# Designing a minibinder for the Holliday junction resolvase RusA

The target is the Holliday junction resolvase RusA from Veillonellaceae.

Target sequence: MNQPYTFTITGRPITKKNSMRRTKNSLMQSKQYAAYEESALWQLKVRHKENTIDCPVIMTALYYMPNRKSWPDLIGLLQATCDILEKAAILANDRLVVGFGDSRIAGIDKQNPHVDIGIEIVPTDGIAYTLDPYVLKNMRRA

Starting binder: QDLSDYGISFTNPDDDSFYRFDFKTDILYYTDADDNETSYDLKEARKILEKKKAEGNLNAKLILEAIDAR

The predicted pose of the binder on its target:
């Protein structure tokens, strides 16, 4: 039986922006994301990570924002988290995320904005998500 | 695995200003909401981080622990 892997990344959840750096707000978002990503990678890498996951997963992320200002897009937060898990070598590739479960912006934590992340490995006999490596390679190319 | 290649950052609770600590240089950077940057050497950085830790900021605590573990 597969057990979920759980992580907490402290810091204000922030979306990755395709920055053109033409405005002050775009530059600030780009700097904030770069700092957040670096901090997230530090926090994940200091935890012992012998096993990179290389099979399909459901990633559930619960985001706790510091306030209601500048409320981010959930899809953007999920994309950033997947990218970070790949860069931290927790996932071999972010394409392994085949579902997001009950992921949501779950609440406010002014003192400690954070995200709680759970990873559930898809069982081998799960039809939609249990594919052999050959099929996965061909799906990636499609 | 050189964690010194990464910084640790945290935002202030009331605005988009944030701190980032660079473990290679031991400089704490503060970027205000207008994108003006201030830097603090380690002596000043410790004072700021101790205050933020006392206020409950977990990333300020993490920075201090990482510095002290060296």
């Amino acid at each position: 039986m597969n057990q979920p892997y759980t992580f907490t990344i402290t810091g204000r959840p922030i979306t990755k922006k395709n920055s053109m750096r033409r405005t002050k707000n775009s530059l600030m978002q780009s700097k904030q994301y770069a700092a957040y990503e670096e901090s997230a990678l530090w926090q994940l890498k200091v935890r012992h990570k012998e096993n990179t996951i290389d099979c399909p997963v459901i990633m559930t992320a619960l985001y706790y924002m510091p306030n209601r200002k500048s409320w981010p897009d959930l899809i953007g937060l999920l994309q950033a988290t997947c990218d970070i898990l790949e860069k931290a070598a927790i996932l071999a590739n972010d394409r392994l995320v085949v579902g997001f479960g009950d992921s949501r912006i779950a609440g406010i934590d002014k003192q400690n904005p954070h995200v709680d992340i759970g990873i559930e490995i898809v069982p081998t006999d799960g039809i939609a998500y249990t594919l052999d490596p050959y099929v996965l390679k061909n799906m990636r190319r499609a | 695995q050189d964690l010194s290649d990464y910084g640790i950052s945290f935002t202030n609770p009331d605005d988009d200003s944030f701190y980032r600590f660079d473990f290679k240089t031991d400089i704490l950077y503060y970027t205000d909401a207008d994108d003006n940057e201030t830097s603090y050497d380690l002596k000043e950085a410790r004072k700021i981080l101790e205050k933020k830790k006392a206020e409950g900021n977990l990333n300020a605590k993490l920075i201090l622990e990482a510095i002290d573990a060296r």

Every structure and effect described here comes from computational prediction, not from measurement.

## I8L, S9A, T31V and D35G

Problem: Binder Ile8 rests on target Trp42, Ser9 hydrogen-bonds to target Ala35 and Ser39, Thr31 meets target Met28, and Asp35 pairs with target Lys31. Is the I8L, S9A, T31V, D35G candidate predicted to bind worse than the starting baseline?

Solution: Yes, far worse. No reliable pose emerges, so the cause is unclear, though alanine cannot make serine's side-chain hydrogen bond.

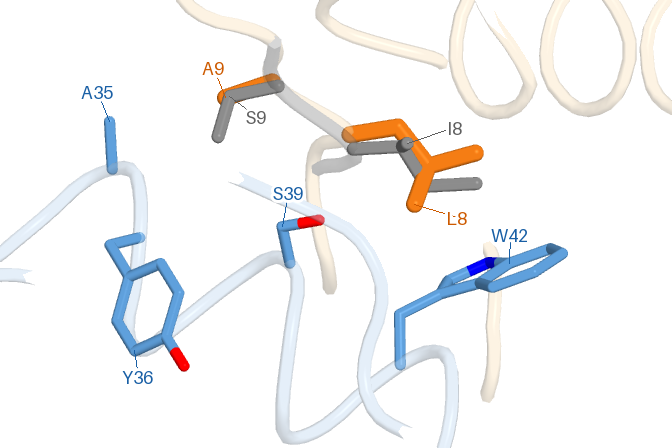
S9A and I8L near target Ala35, Ser39 and Trp42, with old side chains gray, new ones orange and target residues blue. Here and below, any dashes link polar atoms that lie close in one sampled model; the text follows the consensus of the predictions, so the two can differ.

## Y6A, P13N, D32M and G56N

Problem: Binder Tyr6 lies against target Glu38, Leu41, Trp42 and Lys45. The Pro13 and Gly56 backbones bond to target Asn67 and Asn112 respectively, and Asp32 grazes target Met28. Evaluate Y6A, P13N, D32M and G56N: better, worse or equivalent?

Solution: A much worse predicted binder, with no dependable placement. Losing Tyr6's broad aromatic surface is one plausible cause.

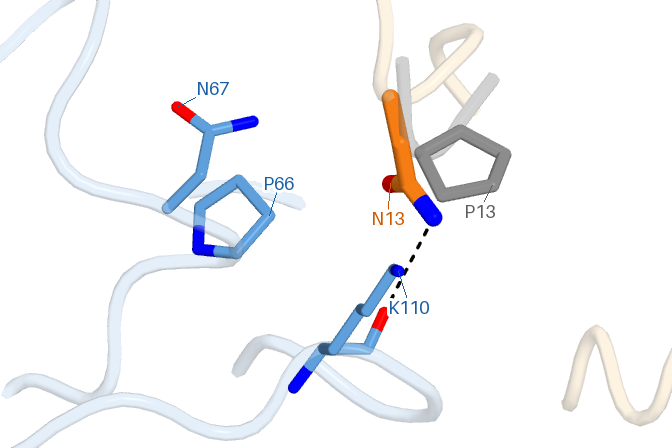
P13N beside target Pro66, Asn67 and Lys110.

## D32K and N57F

Problem: Binder Asp32 and Asn57 only brush target Met28 and Asn112 respectively. Would D32K with N57F disrupt binding?

Solution: No, predicted binding looks undisturbed, and the baseline stays. Binder Arg20 gains contact with target Ala35, while Lys32 and Phe57 remain peripheral, which may explain the tolerance.

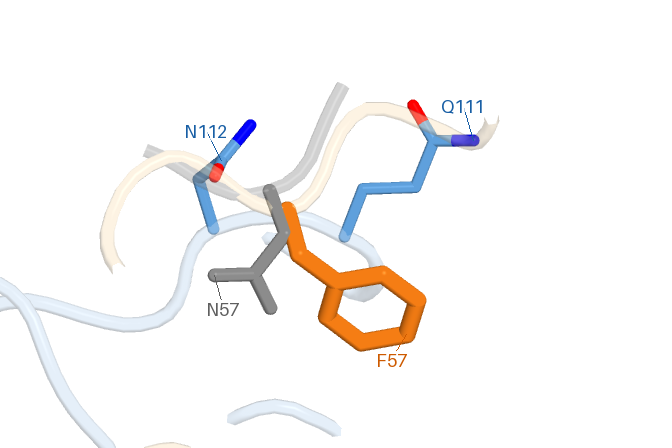
N57F beside target Gln111 and Asn112.

## I8L, R20F, E55Q and N59Y

Problem: Binder Ile8 meets target Trp42, and Asn59 hydrogen-bonds to target Thr10. Arg20 skims target Ala35 and Glu38, and Glu55 skims target Gln111. Could I8L, R20F, E55Q and N59Y weaken the interaction?

Solution: Yes, they are expected to weaken it greatly. The pose is uncertain, but tyrosine may be too bulky to reproduce Asn59's hydrogen bonds.

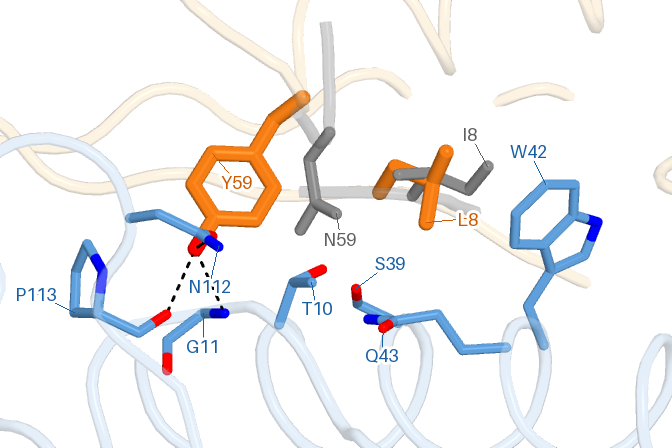
N59Y and I8L near target Thr10 and Trp42.

## L3S and D35G

Problem: Binder Leu3 sits against target Trp42 and Val46, and Asp35 forms a salt bridge with target Lys31. Is L3S with D35G a gain, a loss or neutral for binding?

Solution: A predicted gain, and both changes enter the baseline. Ser3 hydrogen-bonds to target Lys87, and Gly35's backbone to target Lys31. Binder Ser4 and Asp5 take up target Glu38 and Leu41, while Tyr6 loses much of its packing. This rearranged loop may compensate for the missing leucine, but neither change is isolated.

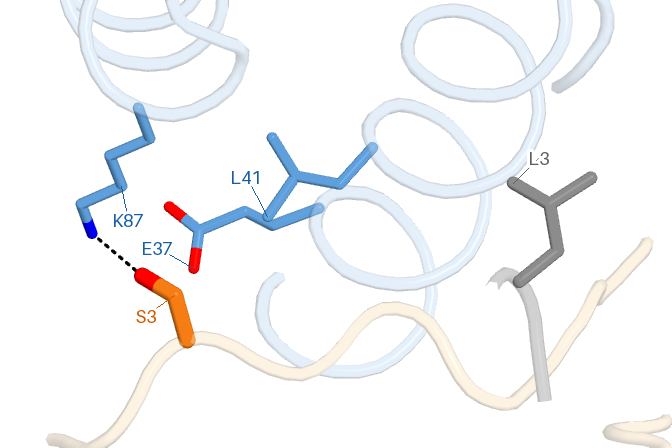
L3S near target Glu37, Leu41 and Lys87, with the old binder laid onto the new pose.

## I8V and D15L

Problem: Binder Ile8 leans on target Trp42, while Asp15 has no lasting target contact. Is the I8V, D15L candidate modelled to bind worse than the baseline?

Solution: Yes, much worse, and it cannot be placed reliably. No contacts are available to explain the result.

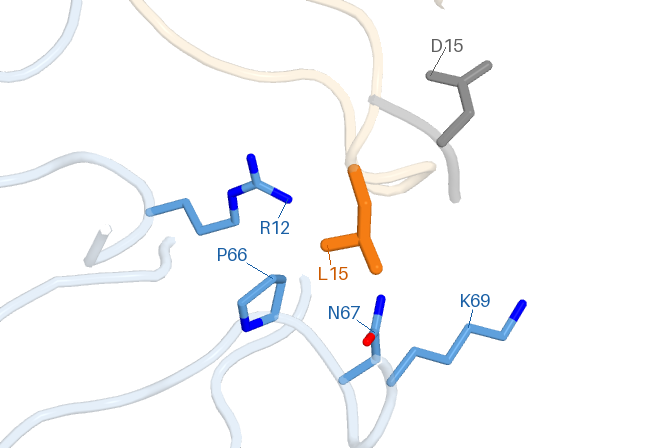
D15L near target Arg12 and Lys69.

## S9M, R20K, D34H and E55N

Problem: Binder Ser9 bonds to target Ala35 and Ser39, Arg20 pairs with target Glu38, Asp34 has no steady partner, and Glu55 grazes target Gln111. Evaluate S9M, R20K, D34H and E55N: better, worse or equivalent?

Solution: A far worse binder in the prediction. Lys20 keeps the salt bridge, but Met9 finds no stable contact, the pose shifts, and binder Ser3 and Ser4 lose their hydrogen bonds. Methionine may be too long for a strand lying close against the target helix.

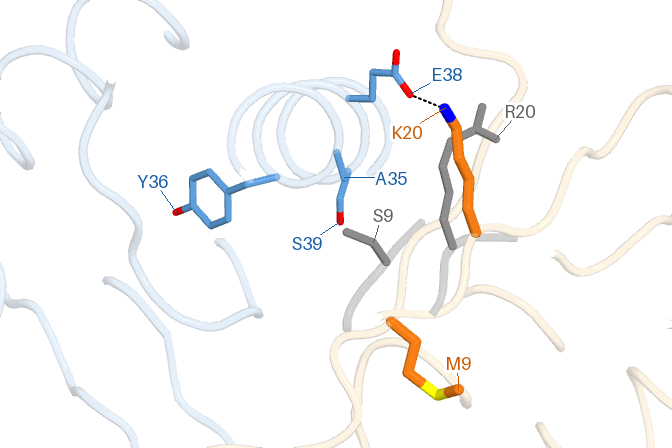
S9M and R20K near target Ala35, Glu38 and Ser39.

## I8V, D15L, N57V and L58Y

Problem: Binder Ile8 meets target Trp42, and Asp15 has no steady partner. Asn57 brushes target Gln111 and Asn112, and Leu58 lies on target Thr10 and Asn112. Would I8V, D15L, N57V and L58Y disrupt binding?

Solution: No, they enhance predicted binding, and all four carry forward. Val8 keeps target Trp42. Leu15 lies along target Arg12 and Lys69, its backbone bonding to target Gln32, although binder Asp16 loses its salt bridge to that arginine. Tyr58 retains leucine's packing and bonds backbone to backbone with target Gln111.

Because I8V and D15L alone fare badly on the same baseline, the difference lies with N57V, L58Y or both, perhaps through firmer anchoring of the binder's second helix.

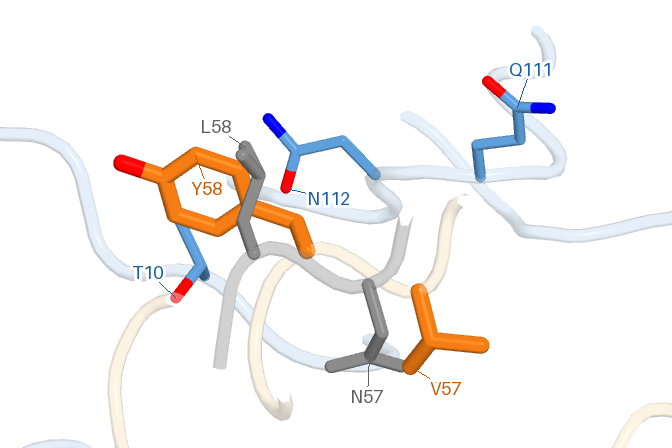
L58Y and N57V beside target Thr10, Gln111 and Asn112.

## T11I, D16S, D32N and D34N

Problem: Binder Thr11 rests on target Arg12, Asp16 and Asp32 both skim target Met28, and Asp34 pairs with target Lys24. Could T11I, D16S, D32N and D34N weaken the interaction?

Solution: Yes, severe weakening is predicted, with no trustworthy pose. Removing three negative charges near basic target residues may reduce attraction, though T11I could also contribute.

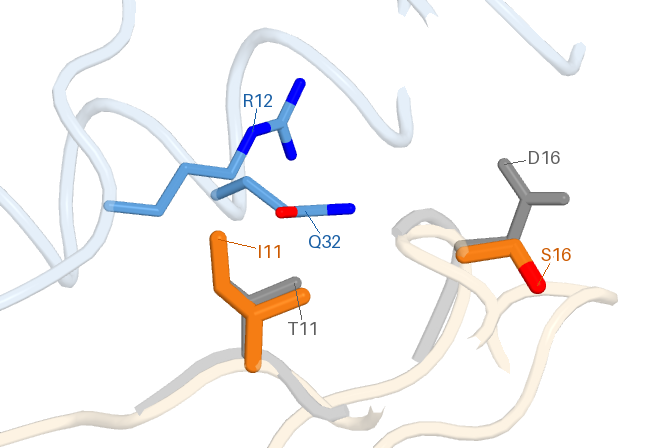
T11I and D16S near target Arg12 and Gln32, with the candidate laid onto the earlier pose.

## R20L, F23Y, L62I and A66I

Problem: Binder Arg20 pairs with target Glu38, while Phe23, Leu62 and Ala66 gather around target Trp42. Are R20L, F23Y, L62I and A66I together a gain, a loss or neutral?

Solution: A large predicted loss, leaving the pose unresolved. Leucine cannot form the salt bridge, and the reshaped side chains may crowd the tryptophan.

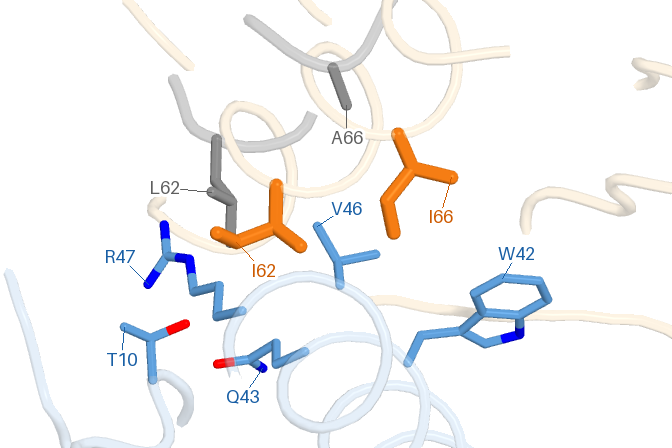
L62I and A66I near target Trp42, Gln43 and Val46.

## D5E, V8I, G56A and L62F

Problem: Binder Asp5 pairs with target Lys45, Val8 and Leu62 contact target Trp42, and Gly56 grazes target Gln111. Is the D5E, V8I, G56A, L62F candidate expected to bind worse than the baseline?

Solution: Yes, far worse, with no convincing placement. Isoleucine fits position 8 in earlier designs, but combined with Phe62 it may overfill the space around target Trp42.

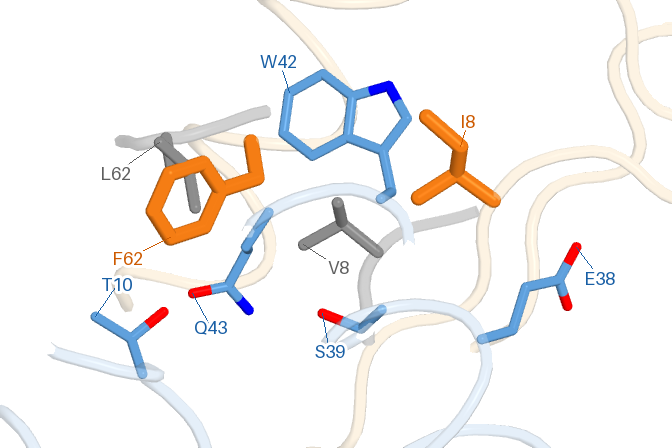
L62F and V8I near target Trp42 and Gln43.

## S3L and D22S

Problem: Binder Ser3 now only brushes target Glu37 and Lys87, and Asp22 has no consistent contact. Evaluate S3L with D22S: better, worse or equivalent?

Solution: A better predicted binder, which becomes the baseline. Leu3 settles against target Trp42, Lys45 and Val46, while Ser22 stays unengaged. With Ser3's hydrogen bond already gone, restoring hydrophobic contact plausibly pays here, although D22S may help indirectly.

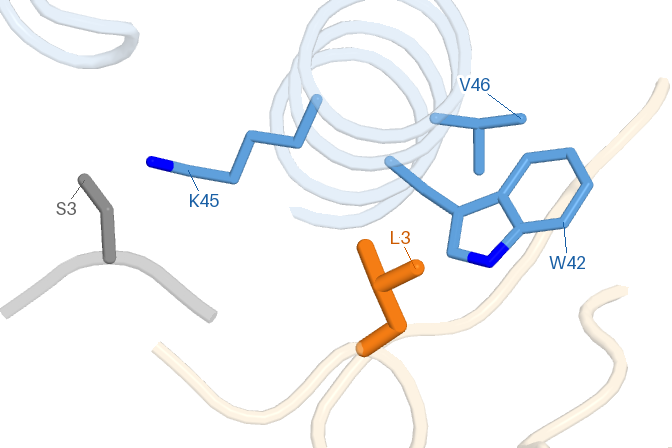
S3L near target Trp42, Lys45 and Val46, with the old binder laid onto the new pose.

## R20E and A33G

Problem: Binder Arg20 rests on target Ala35 and pairs with target Glu38, while Ala33 skims target Lys24 and Met28. Would R20E with A33G disrupt binding?

Solution: Yes, predicted binding is badly disrupted. Glu20 still reaches target Ala35 but puts a negative charge beside target Glu38. Gly33 keeps the same faint contacts, so repulsion is the likelier cause.

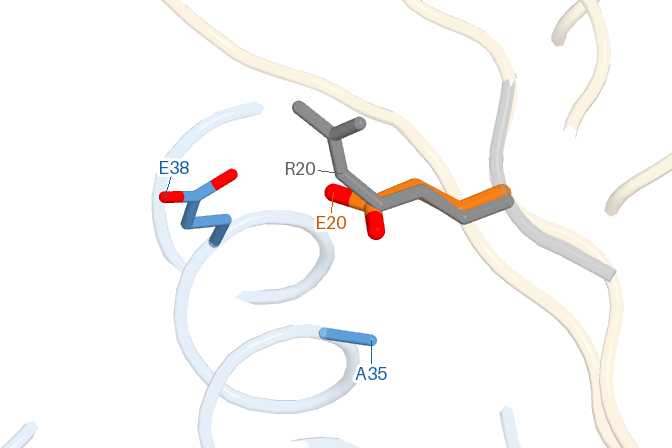
R20E beside target Ala35 and Glu38.

## G35D and Y58K

Problem: Binder Gly35 grazes target Met28 and Lys31, and Tyr58 engages target Thr10, Gln111 and Asn112. Could G35D with Y58K weaken the interaction?

Solution: Unlikely; it is predicted to stay similar, and the baseline stands. Asp35 regains its salt bridge to target Lys31, but Lys58 keeps only target Thr10, and binder Leu62 leaves target Trp42. These effects may cancel.

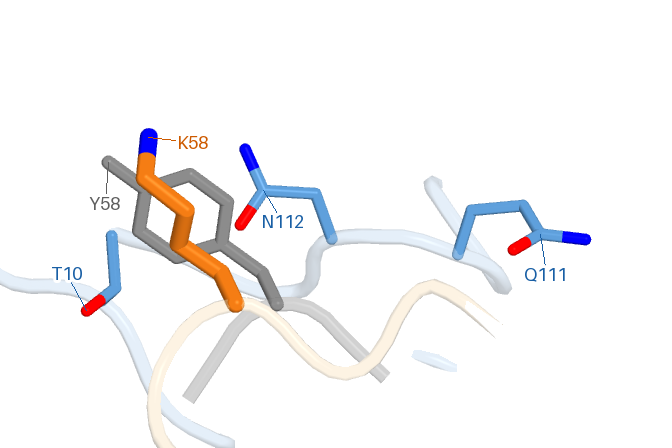
Y58K beside target Thr10, Gln111 and Asn112.

## L3I and F18M

Problem: Binder Leu3 contacts target Trp42, Lys45 and Val46, and Phe18 covers target Met28, Lys31, Gln32 and Ala35. Is L3I with F18M a gain, a loss or neutral?

Solution: Neutral in the prediction, and neither change is kept. Ile3 retains only target Val46, and Met18 gives up target Met28. Both remain hydrophobic, which may be enough.

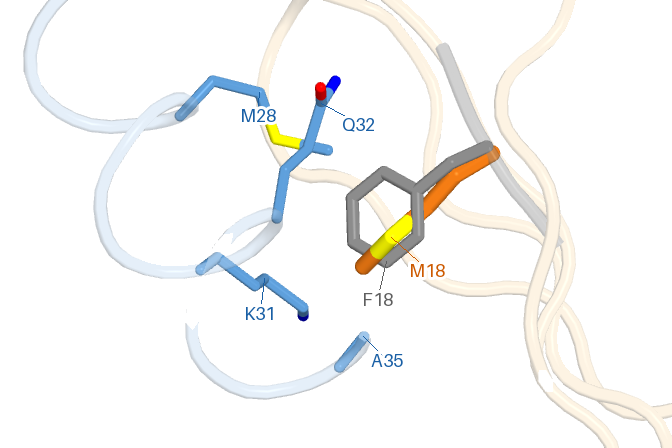
F18M among target Met28, Lys31, Gln32 and Ala35.

## L15I, S17M, A33V and A66H

Problem: Binder Leu15 lies along target Arg12 and Lys69, and Ala66 meets target Trp42. Ser17 brushes target Gln32, and Ala33 brushes target Lys24 and Met28. Is the L15I, S17M, A33V, A66H candidate predicted to bind worse than the baseline?

Solution: Yes, worse. His66 keeps target Trp42, but Ile15 only grazes target Arg12 and Gln32, and binder Thr11 loses the arginine. Isoleucine's branching near the backbone may suit this loop poorly, though the other changes could contribute.

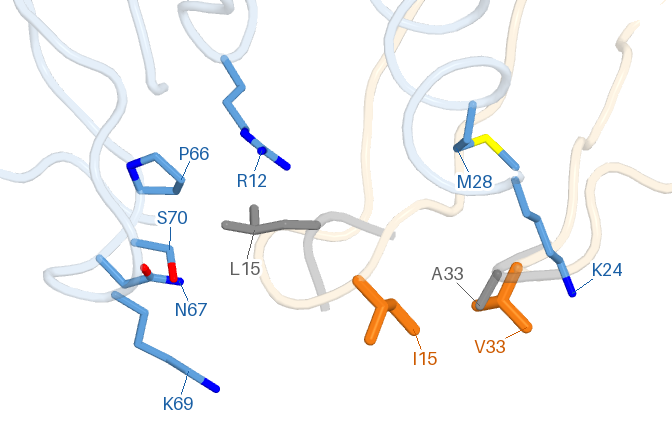
L15I and A33V near target Arg12, Met28 and Lys69.

## What RusA wants from a binder

The best design is the S3L, D22S candidate, predicted to bind far better than the start. It carries I8V, D15L, D22S, D35G, N57V and L58Y, with Leu3 restored.

Final binder: QDLSDYGVSFTNPDLDSFYRFSFKTDILYYTDADGNETSYDLKEARKILEKKKAEGVYNAKLILEAIDAR

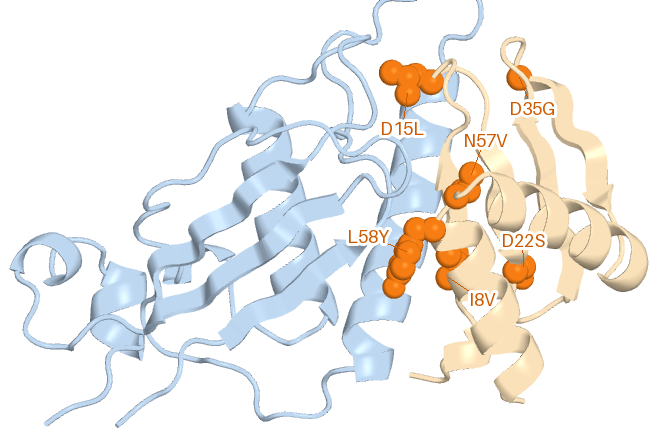
The final complex, with the target pale blue, the binder pale orange and side chains that differ from the start as orange spheres.

The predictions favor a hydrophobic cradle for target Trp42, built from binder Leu3, Tyr6, Val8, Phe23, Leu62 and Ala66. Beside it, small Gly7 and Ser9 hydrogen-bond to the target helix, position 18 supplies a large nonpolar side chain, and a positive residue at position 20 faces target Glu38.

Toward the edges, they favor binder Tyr58 and hydrogen-bonding Asn59 at target Thr10, and Leu15 against target Arg12 and Lys69. Val8 and Leu15 are favored only when accompanied by Val57 and Tyr58.

They disfavor negative charge at binder position 20, a long side chain at 9, extra bulk in the cradle, and neutralizing Asp16, Asp32 and Asp34 together. Each of these warnings is an inference, because every candidate combines several changes.